Designing a minibinder against a response regulator from Gammaproteobacteria

Target, the response regulator (possibly one domain of it): MTNETISLNEDFKDLLLCVEGNDVKRKELINMAASKFELSTKQAEGFVARNIHKLQQVNLINASGQKGKRTYHLSRSLQQRISSNEPFKSKLKPESEDLDGDKELIDEEVKTQVSLEMILSELEAYSDLQKRFPRSRAVVQGLLKETKKESIQLYGRLNALKKVIHATTQRSIPKC

Starting binder: MKREREEELRRLKRMLRRAYGMIQEFSRAEDEVDDEDAQDELDEKFIMALKLLLRMERLMEEAEAQ

Predicted starting complex, target first:
């Protein structure tokens, strides 16, 4: 049994969750820390430096760039640890993926919206036809009624898709 | 500019909810209508509400793309 479990400062973990993507400039990270934790710039510099050093020692972060323009690259391993809230010392979880769910959901939303626009045009046509062709009114009214039912179902579907997409997007990008 | 966009989006969301409620009310009322003139009026109102709904969806997309 090894004592290689890495204990990451909880405040620094919260800070890393605010980083977009897997690269962040040193100055940006310091500014984020100063703002998030109400620290002076000097306090934020020290806080960032200490925690970055710990992560560099275990190869969870790499630094690149020149003096004053350092960019830190967050490893995939680190990103999984901060997301899972677990102090793992061994293997990463396999990425089980299903398809790109966000893209597929957005595609479904677009298809549903297009269908609604087509149905609106169809409803307008039936409304016009029943006025212009009274002999066909009974048939057109039946079609109009069925098409109205379809439009309600499609809009309910659109609402559901929008809610799922919003919930998924907000969970993936915490506010910082 | 950002506050103006958020306020516009909030207004559009309220209008969307109102339009959707109108569609539901028209659907319930349609089941109880025998009068041909009233049916025509309900159909026209339904179509107008759906038109408004889809127009507001487009405006929401445009506002979010800015």
């Amino acid at each position: 049994m090894t004592n290689e479990t890495i204990s990451l400062n909880e405040d620094f973990k919260d800070l890393l969750l605010c980083v977009e993507g897997n690269d962040v400039k040193r100055k940006e990270l310091i500014n984020m820390a100063a703002s998030k934790f109400e620290l002076s710039t000097k306090q934020a510099e020290g806080f960032v430096a200490r925690n970055i050093h710990k992560l560099q020692q275990v190869n969870l972060i790499n630094a690149s760039g020149q003096k004053g323009k350092r960019t830190y690259h967050l490893s995939r391993s680190l990103q999984q640890r901060i997301s899972s809230n677990e102090p793992f010392k061994s293997k990463l979880k396999p990425e089980s993926e299903d398809l790109d769910g966000d893209k597929e959901l957005i595609d479904e939303e677009v298809k549903t919206q297009v269908s609604l626009e087509m149905i609106l045009s169809e409803l307008e046509a039936y409304s016009d036809l029943q006025k212009r062709f009274p002999r066909s009114r009974a048939v057109v009214q039946g079609l109009l009624k069925e098409t109205k039912k379809e439009s309600i179902q499609l809009y309910g579907r659109l609402n559901a898709l929008k809610k799922v997409i919003h919930a998924t997007t907000q969970r993936s990008i915490p506010k910082c | 500019m950002k506050r103006e966009r958020e306020e516009e989006l909030r207004r559009l969301k309220r209008m969307l909810r109102r339009a959707y409620g109108m569609i539901q009310e028209f659907s319930r009322a349609e089941d109880e209508v025998d009068d041909e003139d009233a049916q025509d009026e309900l159909d026209e109102k339904f179509i107008m509400a759906l038109k408004l709904l889809l127009r507001m969806e487009r405006l929401m997309e445009e506002a979010e793309a800015q």

Every structure and effect on binding described here came from computation, not from an experiment.

The first candidate was L54→Y, in the binder's second helix, where leucine packed against target L116, E117 and L120. The variant's predicted grip on the target loosened. Tyrosine kept those neighbors, reached target Q113 and hydrogen-bonded to E117, but binder R58 lost its salt bridge to E117. The larger ring may have disturbed a snug fit.

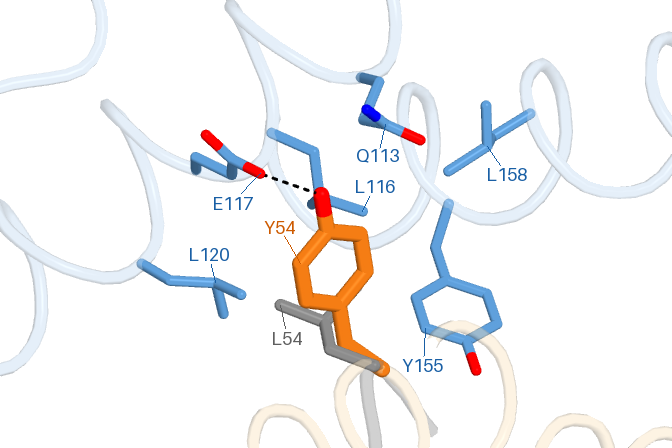
L54→Y near target Q113, L116, E117 and L120, with the old side chain gray, the new one orange and target residues blue. These views use one predicted model apiece and draw its polar contacts as dashes; the description keeps to bonds found in a majority of the models.

Next came L50→I + K51→F. Both original residues rested on target L120, and the lysine also paired with E124. The way I see it, this was a predicted loss for binding. No reliable pose emerged, so any explanation is tentative: isoleucine branches close to the backbone, and phenylalanine cannot form a salt bridge.

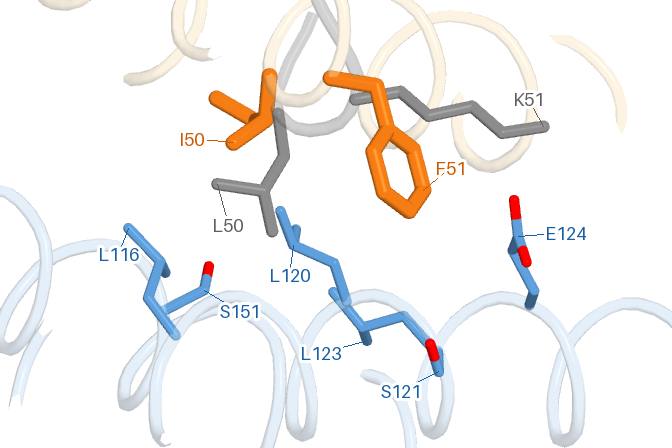
L50→I + K51→F near target L116, L120, L123 and E124.

Q39→N shortened a second-helix residue that only grazed target Q141. The mutant was expected to bind about as well as the baseline, still the starting design. Asparagine made no lasting contact, suggesting that this position contributed little.

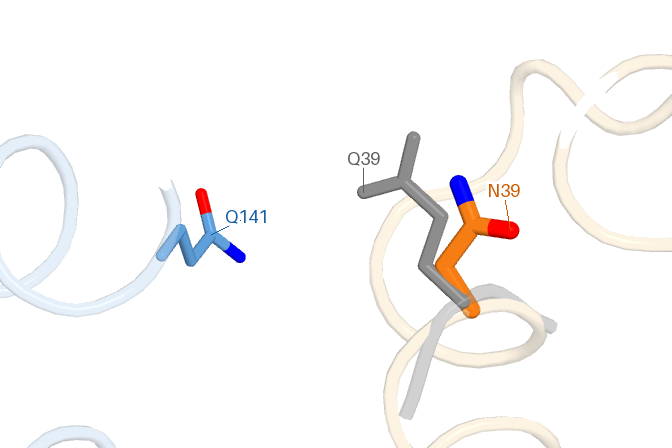
Q39→N beside target Q141.

E57→T replaced a glutamate that hydrogen-bonded to target Y155, formed a salt bridge with K162 and packed on both. The modelled grip tightened, and this became the baseline. Threonine merely brushed target Q113, Y155, L158 and K162, so the contacts do not explain the gain.

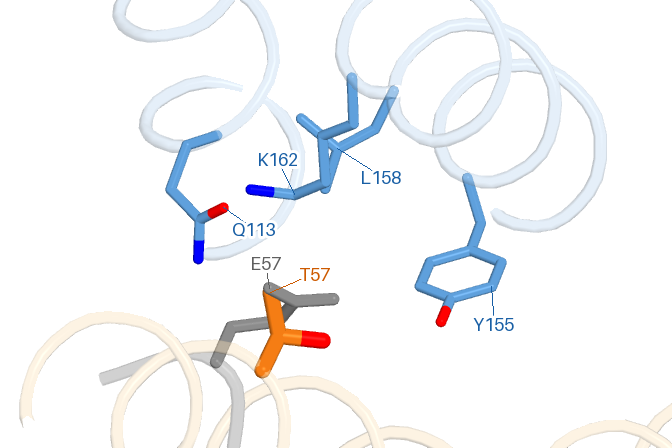
E57→T among target Q113, Y155, L158 and K162.

K13→N + L53→T changed a first-helix lysine with no steady target contact and a leucine lying against target Y155. I read the prediction as a non-event for binding, and the baseline stayed. Threonine still packed on Y155, so a smaller side chain apparently sufficed.

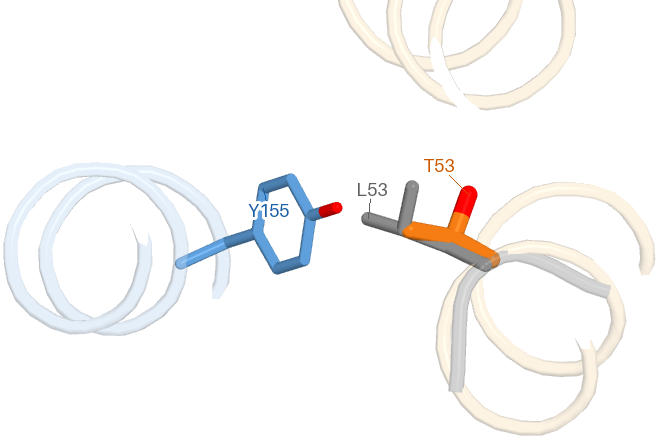
L53→T beside target Y155.

L54→K + E61→Q altered the leucine on target L116, E117 and L120, plus a glutamate that paired with target K162 but lay near the like-charged E109. The mutant was predicted to bind less avidly than the baseline. Lysine kept the packing and bridged to E117, while glutamine hydrogen-bonded to K162. Binder R58 again lost E117, and binder F46 left target L123. Competition for E117 or the lost charge pairing with K162 could have been responsible.

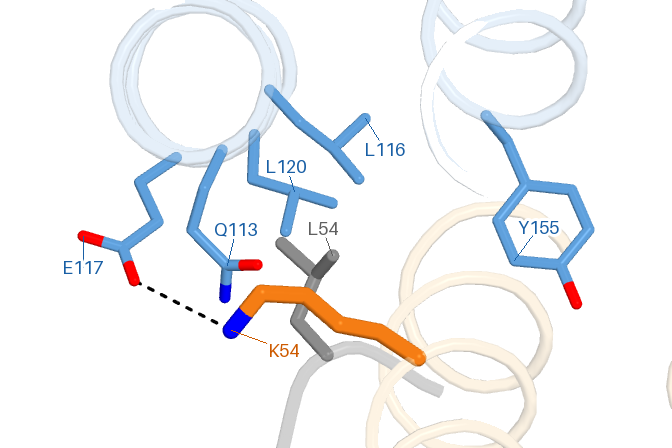
L54→K near target L116, E117 and L120.

In E36→D + Q39→K, the glutamate had held target R137 through packing, a salt bridge and a backbone hydrogen bond, while the glutamine now leaned on target Q141. The computed grip neither tightened nor loosened, and neither substitution was kept. Aspartate preserved the R137 interactions, presumably because charge mattered more than length, and lysine only skimmed Q141.

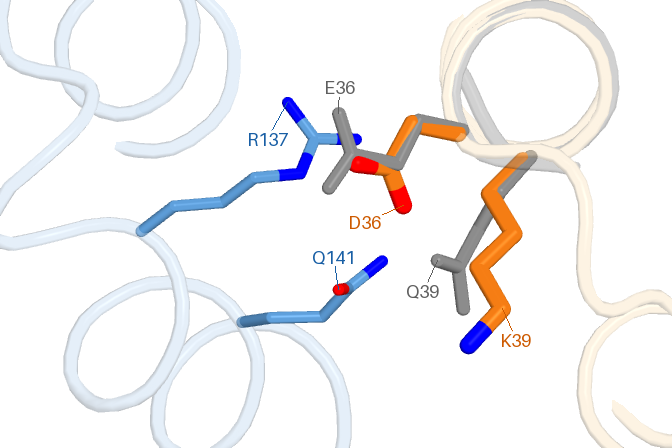
E36→D + Q39→K near target R137 and Q141.

D31→T removed a first-helix acid in faint contact with target K145. To my eye, predicted binding was essentially unchanged, so D31 stayed. Threonine found no regular partner, and the aspartate had probably offered little in this baseline.

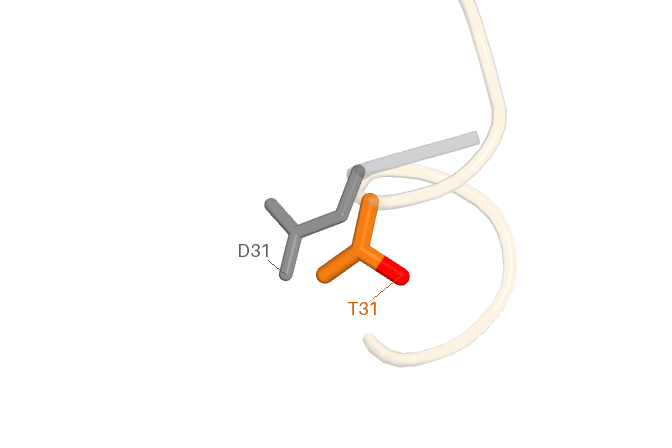
D31→T, with no target residue close enough to be drawn.

F46→L + L50→D changed the ring lying on target L123, K148 and I152 and the leucine on L120. The mutant was expected to bind far less avidly than the baseline. Its pose could not be placed with confidence. Shrinking one hydrophobic residue and putting a charge against the greasy patch could both have hurt.

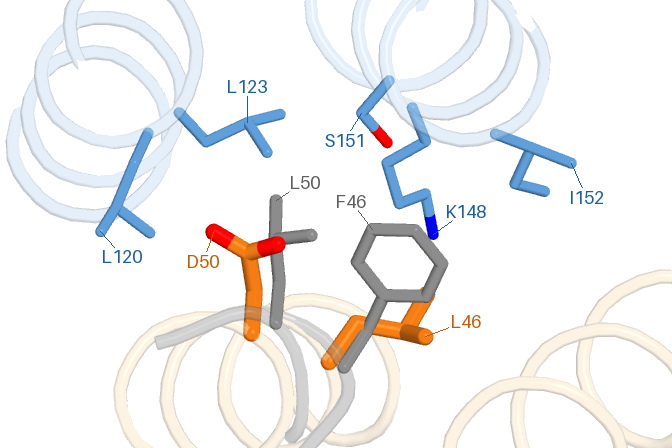
F46→L + L50→D laid onto the earlier design's pose, near target L120, L123, K148 and I152.

L54→F + T57→I revisited the leucine on target L116, E117 and L120, and the threonine lightly touching Y155 and its neighbors. The predicted grip slackened. Phenylalanine retained leucine's partners and isoleucine packed on Y155, yet the bridge from binder R58 to E117 disappeared. Every replacement at 54 shared that loss, hinting that longer or bulkier residues interfered, though only tyrosine was tested alone.

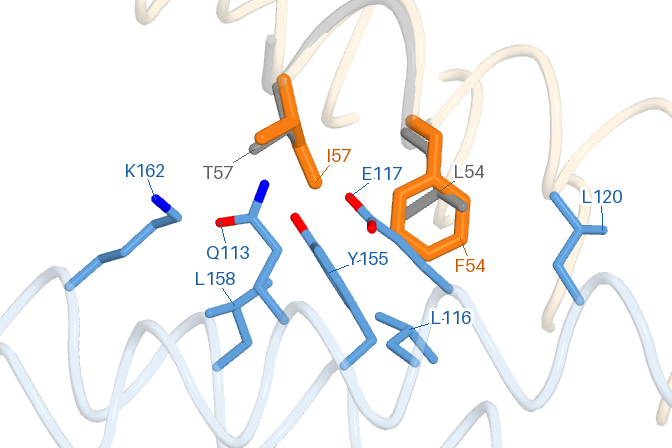
L54→F + T57→I near target L116, E117, L120 and Y155.

R10→D + D43→Y combined a first-helix position lacking target contacts with a second-helix aspartate that hydrogen-bonded to target Q130, packed on L144 and paired with K148. As I see it, the model showed a loss for binding. Tyrosine kept only the L144 packing, and binder F46 lost target L123. Giving up the acid's polar partners seems the likeliest cause, although R10→D may have contributed.

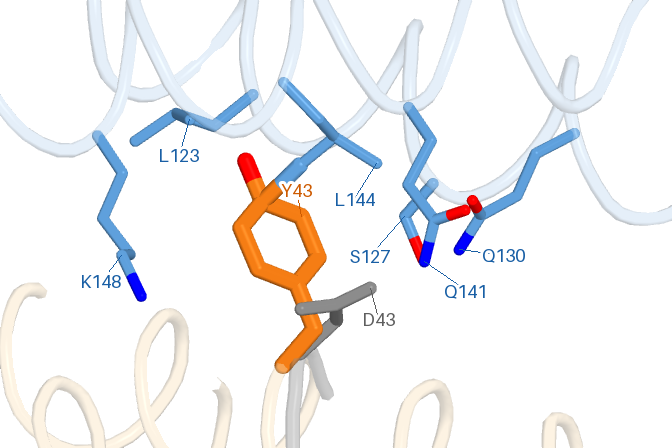
D43→Y near target Q130, L144 and K148.

E6→R + E61→D changed a first-helix glutamate with no steady target partner and the acid near target E109 and K162. The mutant was predicted to bind more avidly than the baseline and replaced it. Aspartate kept both the K162 salt bridge and the unfavorable E109 neighbor, while binder T57 gained a hydrogen bond to target Y155. That bond may have helped, but neither substitution can be credited alone.

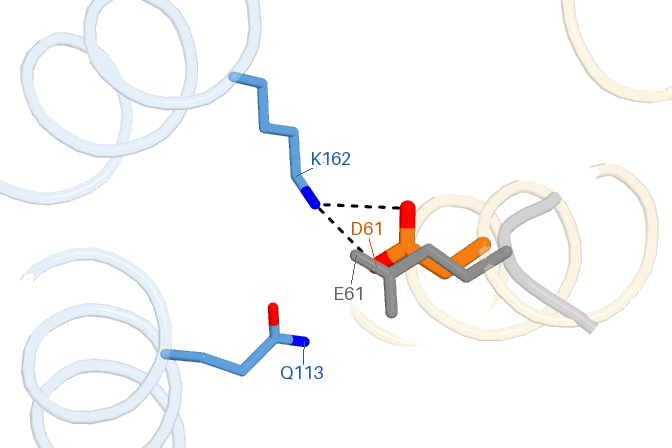
E61→D near target Q113 and K162.

E30→Q + L50→W replaced a first-helix acid that packed on target K145 and paired with K148, along with the leucine on L120. The modelled grip weakened. Glutamine hydrogen-bonded to K148, and tryptophan spread across target L116, L120, S151, I152 and Y155, while binder Y20 took over from I23 against I152. Crowding or the lost salt bridge may have outweighed the added contacts.

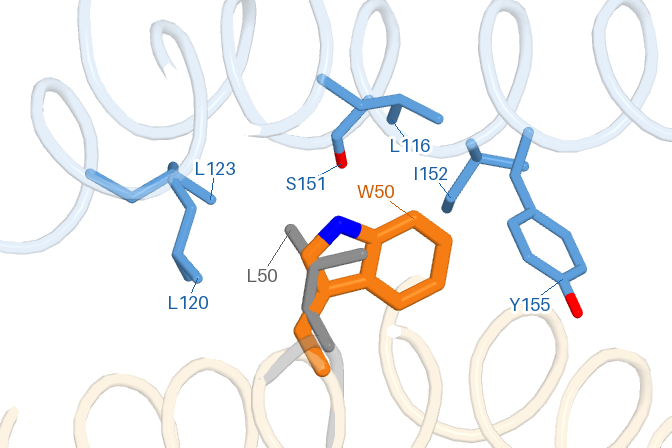
L50→W among target L116, L120, S151, I152 and Y155.

Y20→F + I23→M changed first-helix residues resting on target Y155 and I152, respectively. I take this as a predicted gain for binding, and both were carried forward. Phenylalanine packed on both I152 and Y155, while methionine just grazed S151 and I152. Binder Q24 reached target I152, D31 paired with K145 and L50 added L116, although T57 lost its hydrogen bond. The pair may have let the helices settle more closely onto the target.

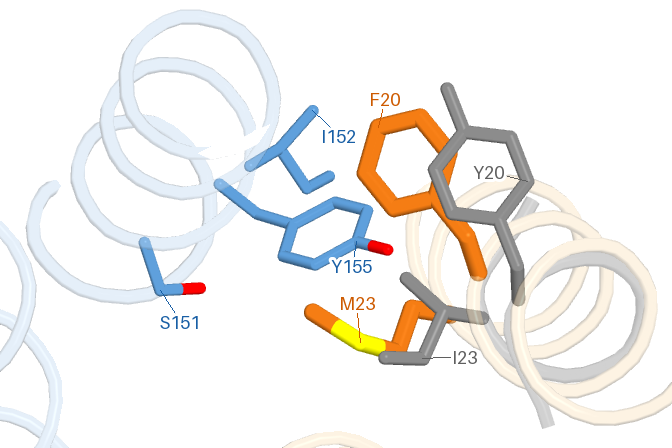
Y20→F + I23→M near target S151, I152 and Y155.

L12→A + E44→D trimmed a first-helix leucine with no steady target contact and the second-helix acid paired with target K131. The mutant was expected to bind less avidly than the baseline. Aspartate kept the bridge and added a hydrogen bond to target S127, while binder L50 lost L116. These small changes did not clearly explain the drop.

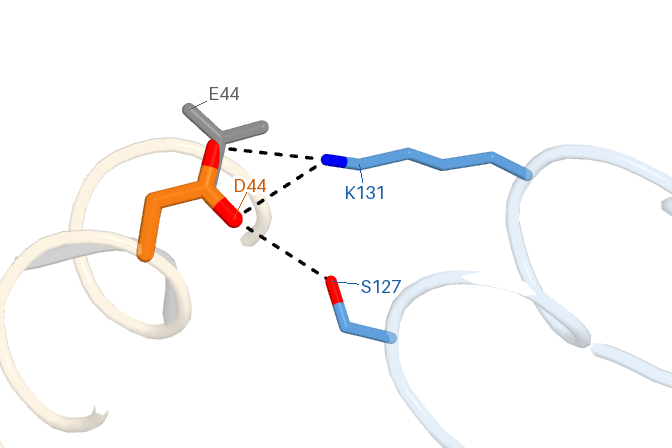
E44→D near target S127 and K131.

M1→L + E44→D joined the same substitution opposite target K131 with one at the binder's N-terminus, which had no regular contact. The predicted grip held about level, and the baseline stayed. Aspartate again engaged S127 and K131. This points to L12→A as the previous candidate's likelier problem, perhaps through poorer packing within the binder.

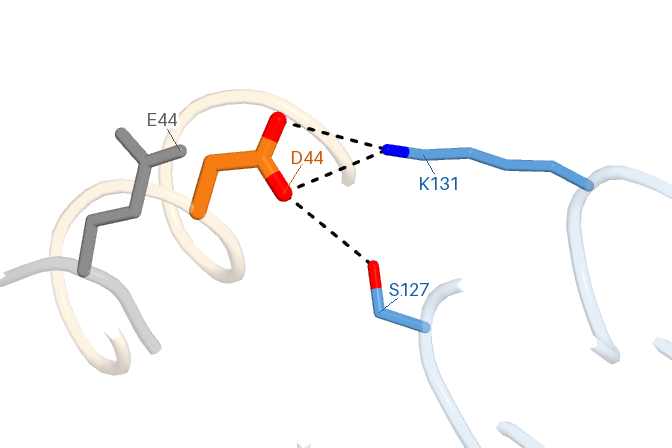
E44→D beside target S127 and K131.

The best design overall carried E6→R + Y20→F + I23→M + E57→T + E61→D. It was predicted to bind far better than the start, with a confidently modelled interface.

Final binder: MKRERREELRRLKRMLRRAFGMMQEFSRAEDEVDDEDAQDELDEKFIMALKLLLRMTRLMDEAEAQ

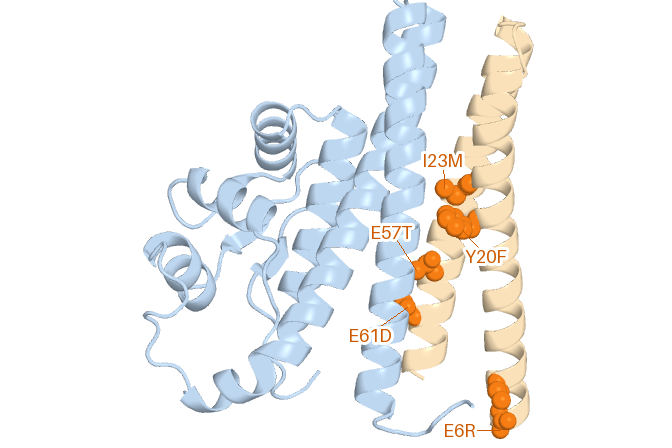
The final complex, with the target pale blue, the binder pale orange and side chains that differ from the start as orange spheres.

For this target, the predictions favored a hydrophobic center: binder F46, I47, L50 and L54 over target L116, L120 and L123, with F20 and F46 on I152, and F20 and L53 on Y155. Leucine was the preferred residue among those tried at 54. At 57, threonine beat glutamate, and 53 also tolerated threonine.

Around that center, the favored design matched charges. Binder E30 and D43 faced target K148, D31 faced K145, E36 and D40 faced R137, E44 faced K131, D61 faced K162, and K51 faced E124. Either acid appeared acceptable at 36 and 44, and position 39 was forgiving.

The predictions argued against aromatics or lysine at 54. With less certainty, since these substitutions came in pairs, they also disfavored replacing L50, shrinking F46 or L12, and removing the charges at 30, 43, 51 or 61. Extra contacts alone were no guarantee of better predicted binding.